# Mutations in an antibody Fv against a Paenibacillus DUF4303 domain-containing protein

Target, the DUF4303 domain-containing protein from Paenibacillus (possibly one domain of it): MKPTQEIEALTAEIADVARTSFRTLFENGERYYYCTLFTTGEGHAPSISAWSWEALEREAARQGEESGTPGSTIAELIKWSYADSPYCCFRDENFDDVKQLFMEVLPLRNLKLTNGIVNLIRG

Starting Fv, with heavy (HC) and light (LC) chains each numbered sequentially: VH: QVQLVQSGSELKKPGASVKVSCKASGYTFTNVALHWVRQAPGQGLEWMGWIFVANGDPTYADDFKGRFVFSLDTSVSTAYLQISSLKAEDTAVYYCARGRAYGYHFHYWGQGTLVTVSS VL: DIVMTQSPLSLPVTPGEPASISCKSSQSLLPDLPGLYPLAWYLQKPGQSPQLLIYWNSLRASGVPDRFSGSGSGTDFTLKISRVEAEDVGVYYCKQHGDYSAFGQGTKLEIK

Predicted structure:
């Protein structure tokens, strides 16, 4: 087995799972300004996260009520935080097969949005 | 109100294992990072790493890769620290901690669990 | 990895006088918003768990008196206590937000 073929297969599977997961999430009709494929450390398969403007407003207000910090300040602090999103790890069970394949192939860490992911969201 | 309640102190012999629990209450056990912090007797705080509750992925500081394992049981809102092959230098108080908002600043701390390893 | 270096390591203070604790990072910290650097300060009172004092370098945690303030930028950060009280005794730690950063070594504040 050639390492290039294994990496290509892993990349295709990641793209397919991410596409399916984002499409399902986007059905809620909210306006999304951020989506990402992320990993939390070495050797971990990726997960997805996203933010809509509506989710940001709700979460910032919720945290503002709990902390006493103005919601507008919180919104700017969490605006690009994959981890603070209520949509973080949306449908992570869809990645179960990817997690197994990832353990057999070289890690794909700190992935950025790629042309492939953008095309999947559009399609 | 948010609380992190840890399991009681442990007395162990070298070579044994220990599992410290950290039970969360007063908030939804999602989208948070549970951090573990060690403090050896008379010493400062050492960040050991964290586990992301949303996907169960642990991250370990370099000195804690190996014998230290973070895990979760989300059905009971509990995080665990397991230490295998205990050594005398593992004697310490182990804290769990979590933040309220973005970032890794720790608004909430458990009361600490003393693990003593002696022959 | 970012190393946080505190000074002084021991700080005896007369009650009512000011105190200042320095924390230096091995790499420049970038602010996420103007004046909000990813740095936190904790106090561990004798026999207690640590508690958060300051986060984002300048925001006080809930219940923290306004005699505590944080300032600084880049690599140099300072915690100030305008008037030390007996209840302020303990060990103060700084830590950069984020993964793979250590706590500072701690500064033990004592009443003379």
């Amino acid at each position: 087995m050639k390492p290039t073929q294994e990496i290509e297969a892993l990349t295709a599977e990641i793209a397919d799972v991410a596409r399916t997961s984002f499409r399902t999430l986007f059905e809620n009709g909210e306006r999304y300004y951020y989506c990402t494929l992320f990993t939390t450390g070495e050797g971990h398969a990726p997960s997805i996260s996203a933010w809509s403007w509506e989710a940001l407003e709700r979460e910032a207000a919720r945290q503002g009520e709990e902390s006493g910090t103005p919601g507008s300040t919180i919104a700017e602090l969490i605006k690009w935080s994959y981890a603070d999103s209520p949509y973080c790890c949306f449908r992570d069970e869809n990645f179960d097969d990817v997690k197994q394949l990832f353990m057999e192939v070289l890690p794909l860490r700190n992935l950025k949005l790629t042309n492939g992911i953008v095309n999947l969201i559009r399609g | 109100q948010v609380q992190l309640v840890q399991s009681g102190s442990e007395l162990k012999k070298p070579g044994a294992s220990v599992k410290v629990s950290c039970k969360a209450s007063g908030y939804t056990f999602t989208n948070v990072a549970l951090h573990w912090v060690r403090q050896a007797p008379g010493q400062g705080l050492e960040w050991m790493g964290w586990i992301f509750v949303a996907n169960g992925d642990p991250t370990y500081a370099d000195d804690f890769k190996g014998r230290f394992v973070f895990s979760l049981d989300t059905s009971v809102s509990t995080a665990y620290l397991q230490i295998s092959s205990l050594k005398a230098e593992d004697t310490a108080v182990y804290y769990c901690a979590r933040g309220r908002a973005y970032g890794y600043h720790f608004h909430y701390w458990g009361q600490g669990t003393l693990v003593t390893v002696s022959s | 990895d970012i190393v946080m270096t505190q000074s002084p390591l021991s700080l005896p203070v007369t009650p009512g006088e000011p105190a200042s604790i320095s924390c230096k990072s091995s790499q420049s910290l970038l602010p996420d918003l103007p004046g909000l650097y990813p740095l936190a300060w904790y106090l561990q009172k004798p026999g207690q768990s640590p508690q958060l004092l300051i986060y984002w370098n300048s925001l006080r945690a809930s219940g923290v008196p306004d005699r505590f303030s944080g300032s600084g930028s880049g690599t140099d950060f300072t915690l100030k206590i305008s008037r030390v009280e007996a209840e302020d005794v303990g060990v103060y730690y700084c830590k950069q937000h984020g993964d793979y950063s250590a706590f500072g070594q701690g500064t033990k504040l004592e009443i003379k």

All structures and outcomes here were computed, not measured, and every statement about binding rests on a predicted interface score.

## Trial 1: LC Ser62Asn

LC Ser62Asn, in CDR-L2, gave a predicted gain and was carried forward. The starting Fv could not be placed reliably on the target, whereas in the mutant LC Asn62 hydrogen-bonded to the backbone of target Glu66 and rested against target Ser67. The longer amide may have reached a backbone group that serine could not.

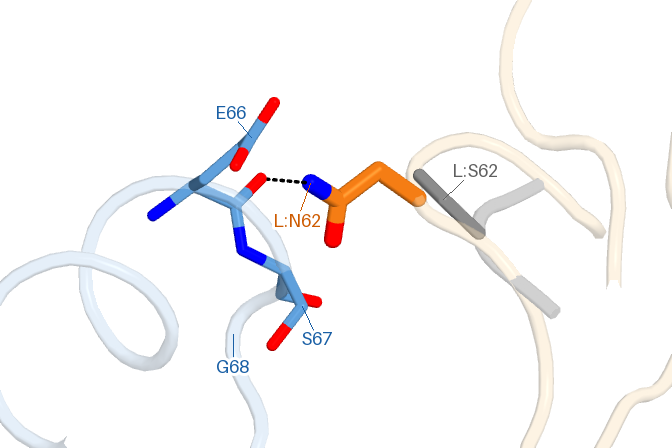
LC Ser62Asn with target Glu66, Ser67 and Gly68, showing the old side chain in gray, the new one in orange and target residues in blue. In every panel, a dashed line is a polar contact in that particular model; the text follows the consensus of the predictions, so the two can differ.

## Trial 2: LC Leu36Tyr

With LC Leu36Tyr, in CDR-L1, predicted binding was essentially unchanged, and leucine stayed. Tyrosine kept leucine's contact with target Leu77 and extended along the helix to target Thr73, while LC Leu59 met target Thr69. However, hydrogen bonds from HC Tyr108 to target Glu66 and from LC Tyr55 to target Thr69 disappeared, perhaps cancelling the added packing.

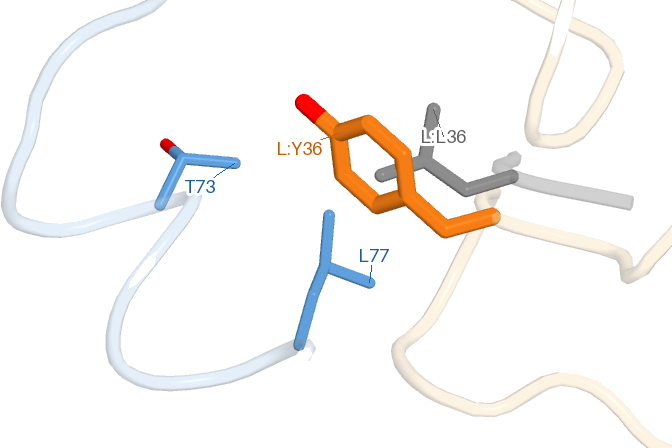
LC Leu36Tyr with target Thr73 and Leu77.

## Trial 3: HC Ala54Gly + HC Asp57Ala + LC Tyr55His

HC Ala54Gly + HC Asp57Ala + LC Tyr55His was superior by the score and became the best design so far. In CDR-H2, HC Gly54 only grazed target Cys89, where alanine had packed, and HC Ala57 lay against target His44 as aspartate had. LC His55, in the framework, exchanged tyrosine's hydrogen bond to target Thr69 for faint contact with target Ser67 and Thr69.

Elsewhere, HC Asn55 gained a hydrogen bond to target Ser47, and HC Tyr108 lost its bond to target Glu66. A more flexible, less acidic CDR-H2 may have settled more easily, but no single mutation could be credited.

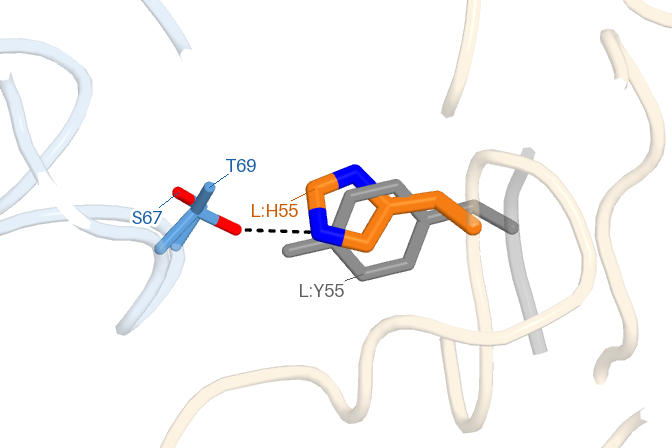
LC Tyr55His with target Ser67 and Thr69.

## Trial 4: LC Pro34Ala

LC Pro34Ala caused a large predicted loss and was dropped. This CDR-L1 proline had no consistent contact with the target, yet without it the Fv had no reliable placement. Direct contacts did not explain this. The rigid ring may have shaped the loop that presented LC Leu36 to target Leu77.

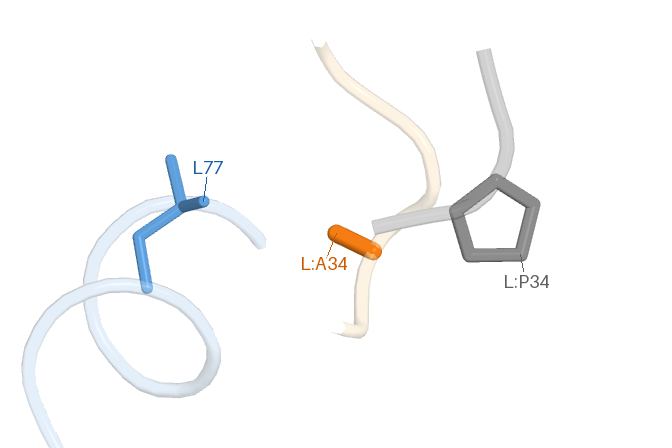
LC Pro34Ala, overlaid on the earlier design's pose, with target Leu77.

## Trial 5: HC Phe52Leu

HC Phe52Leu, in CDR-H2, was computed to be favorable and was kept. Phenylalanine had lain against target Ala83, Cys88 and Cys89. Leucine held on to the cysteines but traded Ala83 for target Phe38, on a strand. Its smaller, branched side chain probably fitted this hydrophobic patch better than a flat ring.

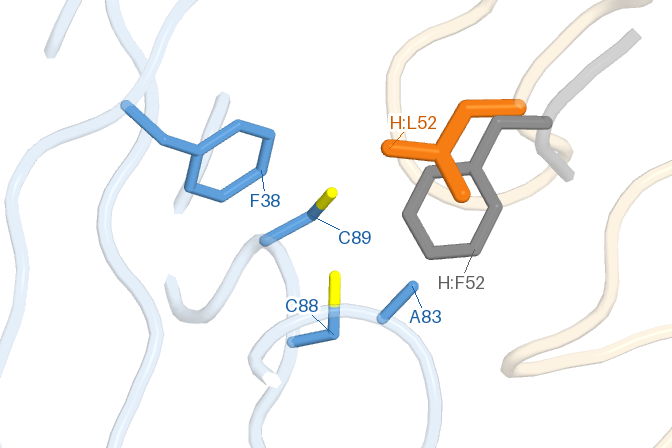
HC Phe52Leu with target Phe38, Ala83, Cys88 and Cys89.

## Trial 6: LC Tyr100Val

The predicted effect of LC Tyr100Val, in CDR-L3, was negative, so tyrosine remained. It had only brushed target Glu42, and valine made no lasting contact. So slight a contact hardly explained the loss, though the ring may also have supported neighboring binder loops.

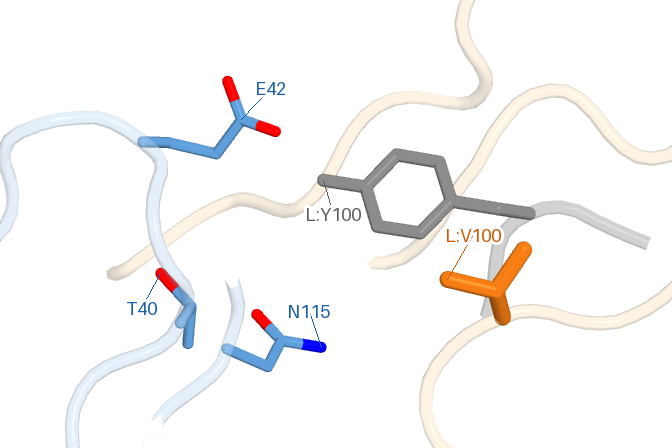
LC Tyr100Val with target Thr40, Glu42 and Asn115.

## Trial 7: HC Pro58Leu

HC Pro58Leu was far inferior by the score and was discarded. The CDR-H2 proline had made marginal contact with target Thr40 and Glu42, and the mutant yielded no trustworthy complex. Proline's restraint on the backbone plausibly mattered more than those contacts.

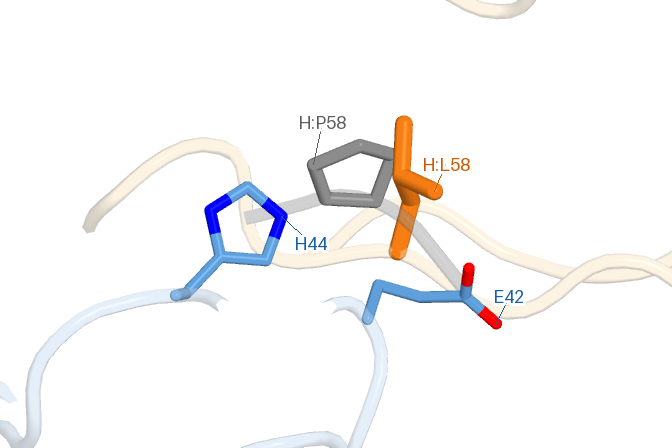
HC Pro58Leu with target Glu42 and His44.

## Trial 8: HC Gly103Leu

HC Gly103Leu, in CDR-H3, improved predicted binding and joined the best design so far. Glycine had hydrogen-bonded through its backbone to target Asp84, whereas leucine packed against target Ala83. Covering that small nonpolar side chain may have supplied the gain, which came even though HC Lys65 moved near the like-charged target Lys112.

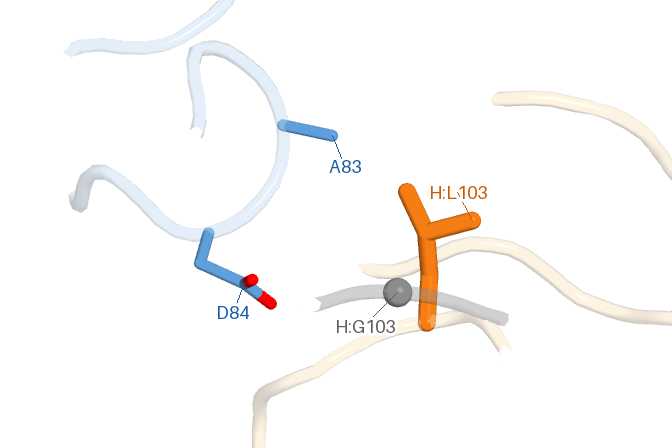
HC Gly103Leu with target Ala83 and Asp84.

## Trial 9: HC Tyr27Phe + HC Asn55Asp + LC Leu36Asn

HC Tyr27Phe + HC Asn55Asp + LC Leu36Asn sharply reduced predicted binding and was not kept. Beforehand, HC Tyr27 in CDR-H1 had packed against and hydrogen-bonded to target Arg62. HC Asn55 had bonded to target Ser47 and touched target Cys89, and LC Leu36 had covered target Leu77.

The mutant could not be positioned with confidence. Removing a hydroxyl, bringing a negative charge to a largely nonpolar patch and making a hydrophobic contact polar could each have hurt, but their effects were not separated.

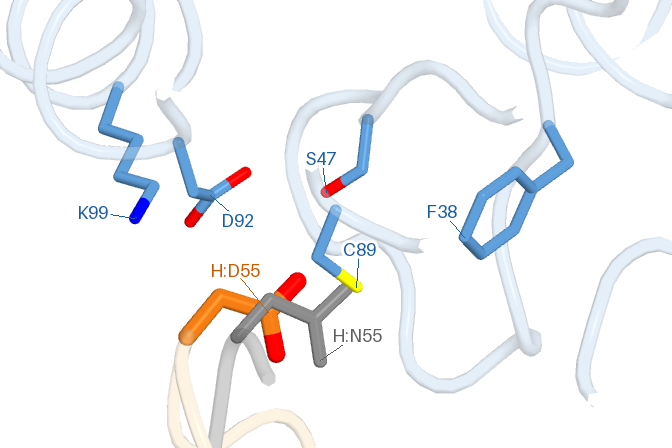
HC Asn55Asp, overlaid on the earlier design's pose, with target Phe38, Ser47, Cys89, Asp92 and Lys99.

## Trial 10: HC Asn31His + HC Pro58Leu + LC Asn62Asp

HC Asn31His + HC Pro58Leu + LC Asn62Asp was computed to be strongly unfavorable and was set aside. In the best design so far, HC Asn31 in CDR-H1 met target Pro86, HC Pro58 met target His44, and LC Asn62 bonded to the backbone of target Glu66. No dependable pose remained in the mutant. HC Pro58Leu had already caused a large predicted loss alone and may have sufficed here, so the other mutations could not be judged.

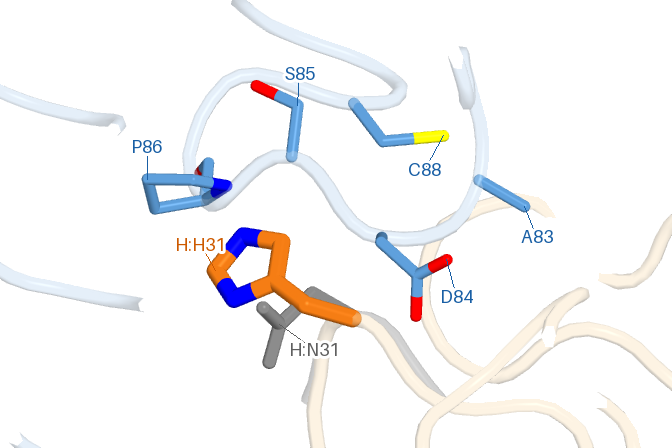
HC Asn31His with target Ala83, Asp84, Ser85, Pro86 and Cys88.

## Trial 11: HC His107Phe

The predicted effect of HC His107Phe, in CDR-H3, was about neutral, and histidine was retained. Phenylalanine reached target Ser67, whereas histidine had no persistent partner, and HC Lys65 no longer sat near target Lys112. Loss of the backbone hydrogen bond from HC Tyr102 to target Asp84 may have offset both changes.

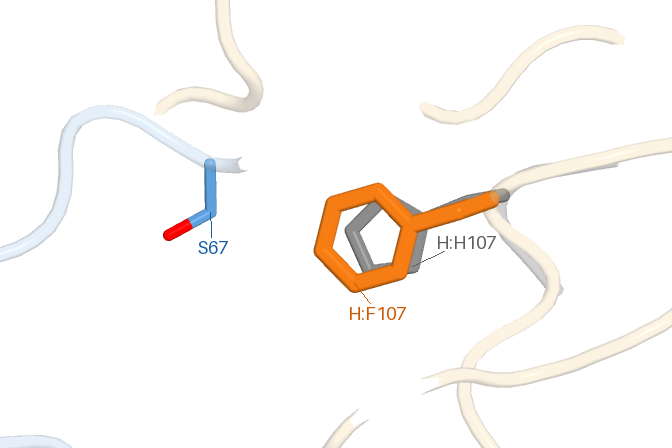
HC His107Phe with target Ser67.

## Trial 12: HC Asn55Leu

A large predicted loss followed HC Asn55Leu, so asparagine stayed. Leucine lay against target Phe38 and Ser47, but gave up asparagine's hydrogen bond to Ser47 and its contact with target Cys89. Covering the serine hydroxyl without offering it a polar partner was probably costly.

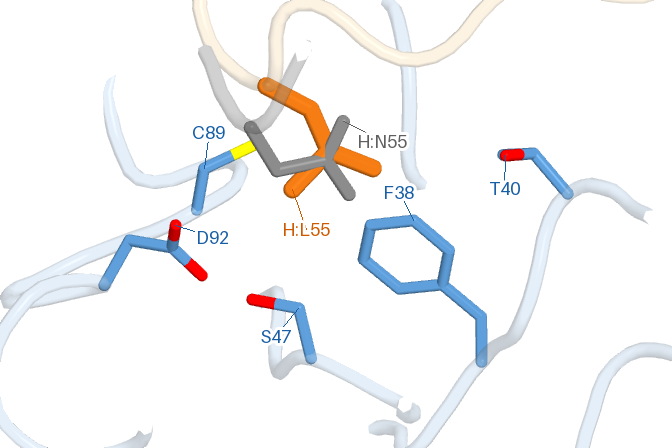
HC Asn55Leu with target Phe38, Thr40, Ser47, Cys89 and Asp92.

## Trial 13: HC Arg100Ile + HC Ala101Gly + HC Tyr102His

HC Arg100Ile + HC Ala101Gly + HC Tyr102His, all in CDR-H3, had a positive predicted effect and was carried forward. Arginine had packed only against target Glu66. Isoleucine spread across target Gln63, Glu66 and Ser67 and hydrogen-bonded through its backbone to target Arg62. HC Gly101, like alanine, merely skimmed target Gln63 and Asp84. HC His102 kept the backbone bond to target Asp84, while its packing shifted from target Ser81 to Ala83 and Asp84.

The loop seemed to fit more closely against the target's helix and loop, although the credit belonged to the mutations as a set.

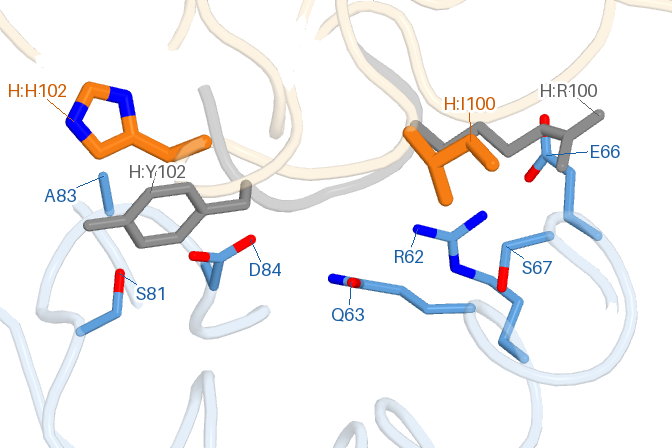
HC Arg100Ile and HC Tyr102His with target Arg62, Gln63, Glu66, Ser67, Ser81, Ala83 and Asp84.

## Trial 14: HC Leu52Phe

The reversion HC Leu52Phe was inferior by the score, and leucine was kept. Leucine had contacted target Phe38 and Cys89. Phenylalanine returned to target Ala83, Cys88 and Cys89, and HC Asn55 lost its hydrogen bond to target Ser47. This agreed with trial 5 and suggested that the ring seated CDR-H2 less well.

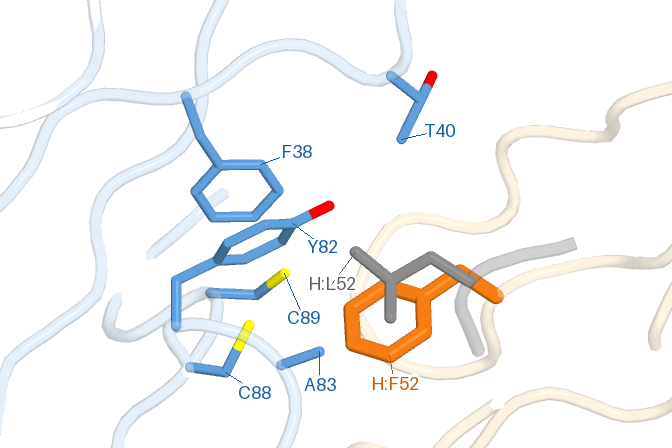
HC Leu52Phe with target Phe38, Thr40, Tyr82, Ala83, Cys88 and Cys89.

## The final design and what the predictions favored

The best design overall came from trial 13. It was far superior to the start by the score, with a confidently predicted interface. It carried HC Phe52Leu + Ala54Gly + Asp57Ala + Arg100Ile + Ala101Gly + Tyr102His + Gly103Leu and LC Tyr55His + Ser62Asn.

Final Fv: VH: QVQLVQSGSELKKPGASVKVSCKASGYTFTNVALHWVRQAPGQGLEWMGWILVGNGAPTYADDFKGRFVFSLDTSVSTAYLQISSLKAEDTAVYYCARGIGHLYHFHYWGQGTLVTVSS VL: DIVMTQSPLSLPVTPGEPASISCKSSQSLLPDLPGLYPLAWYLQKPGQSPQLLIHWNSLRANGVPDRFSGSGSGTDFTLKISRVEAEDVGVYYCKQHGDYSAFGQGTKLEIK

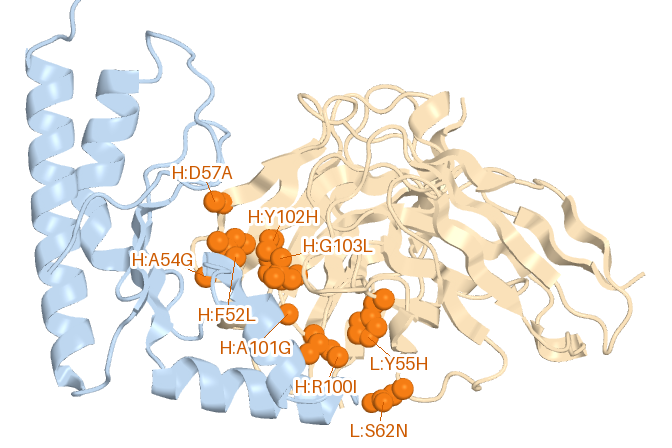
The final complex, with the target in pale blue, the binder in pale orange and side chains that differ from the start as orange spheres.

In CDR-H2, the predictions favored a branched aliphatic residue, HC Leu52, against target Phe38 and Cys89, beside a neutral hydrogen-bonding residue, HC Asn55, facing target Ser47. Compact HC Ala57 and Pro58 met target His44, HC Trp50 and Thr59 engaged target Thr40, and framework HC Tyr60 lay against target Glu42.

In CDR-H3, they favored side-chain packing combined with backbone hydrogen bonds: nonpolar HC Ile100 along the helix at target Arg62 to Ser67, and HC His102 and Leu103 around target Ala83 and Asp84. Target Glu66 had polar partners in HC Tyr108, whose hydrogen bond was present again in the final model, and the amide of LC Asn62 at its backbone. Target Leu77 was covered by hydrophobic LC Leu33, Leu36 and Trp56.

The predictions argued against replacing LC Pro34 or HC Pro58, making HC Asn55 nonpolar, restoring phenylalanine at HC position 52 or shrinking LC Tyr100 to valine. Extra aromatic packing brought no predicted gain where hydrogen bonds were lost elsewhere, and having little contact with the target did not make a residue safe to mutate.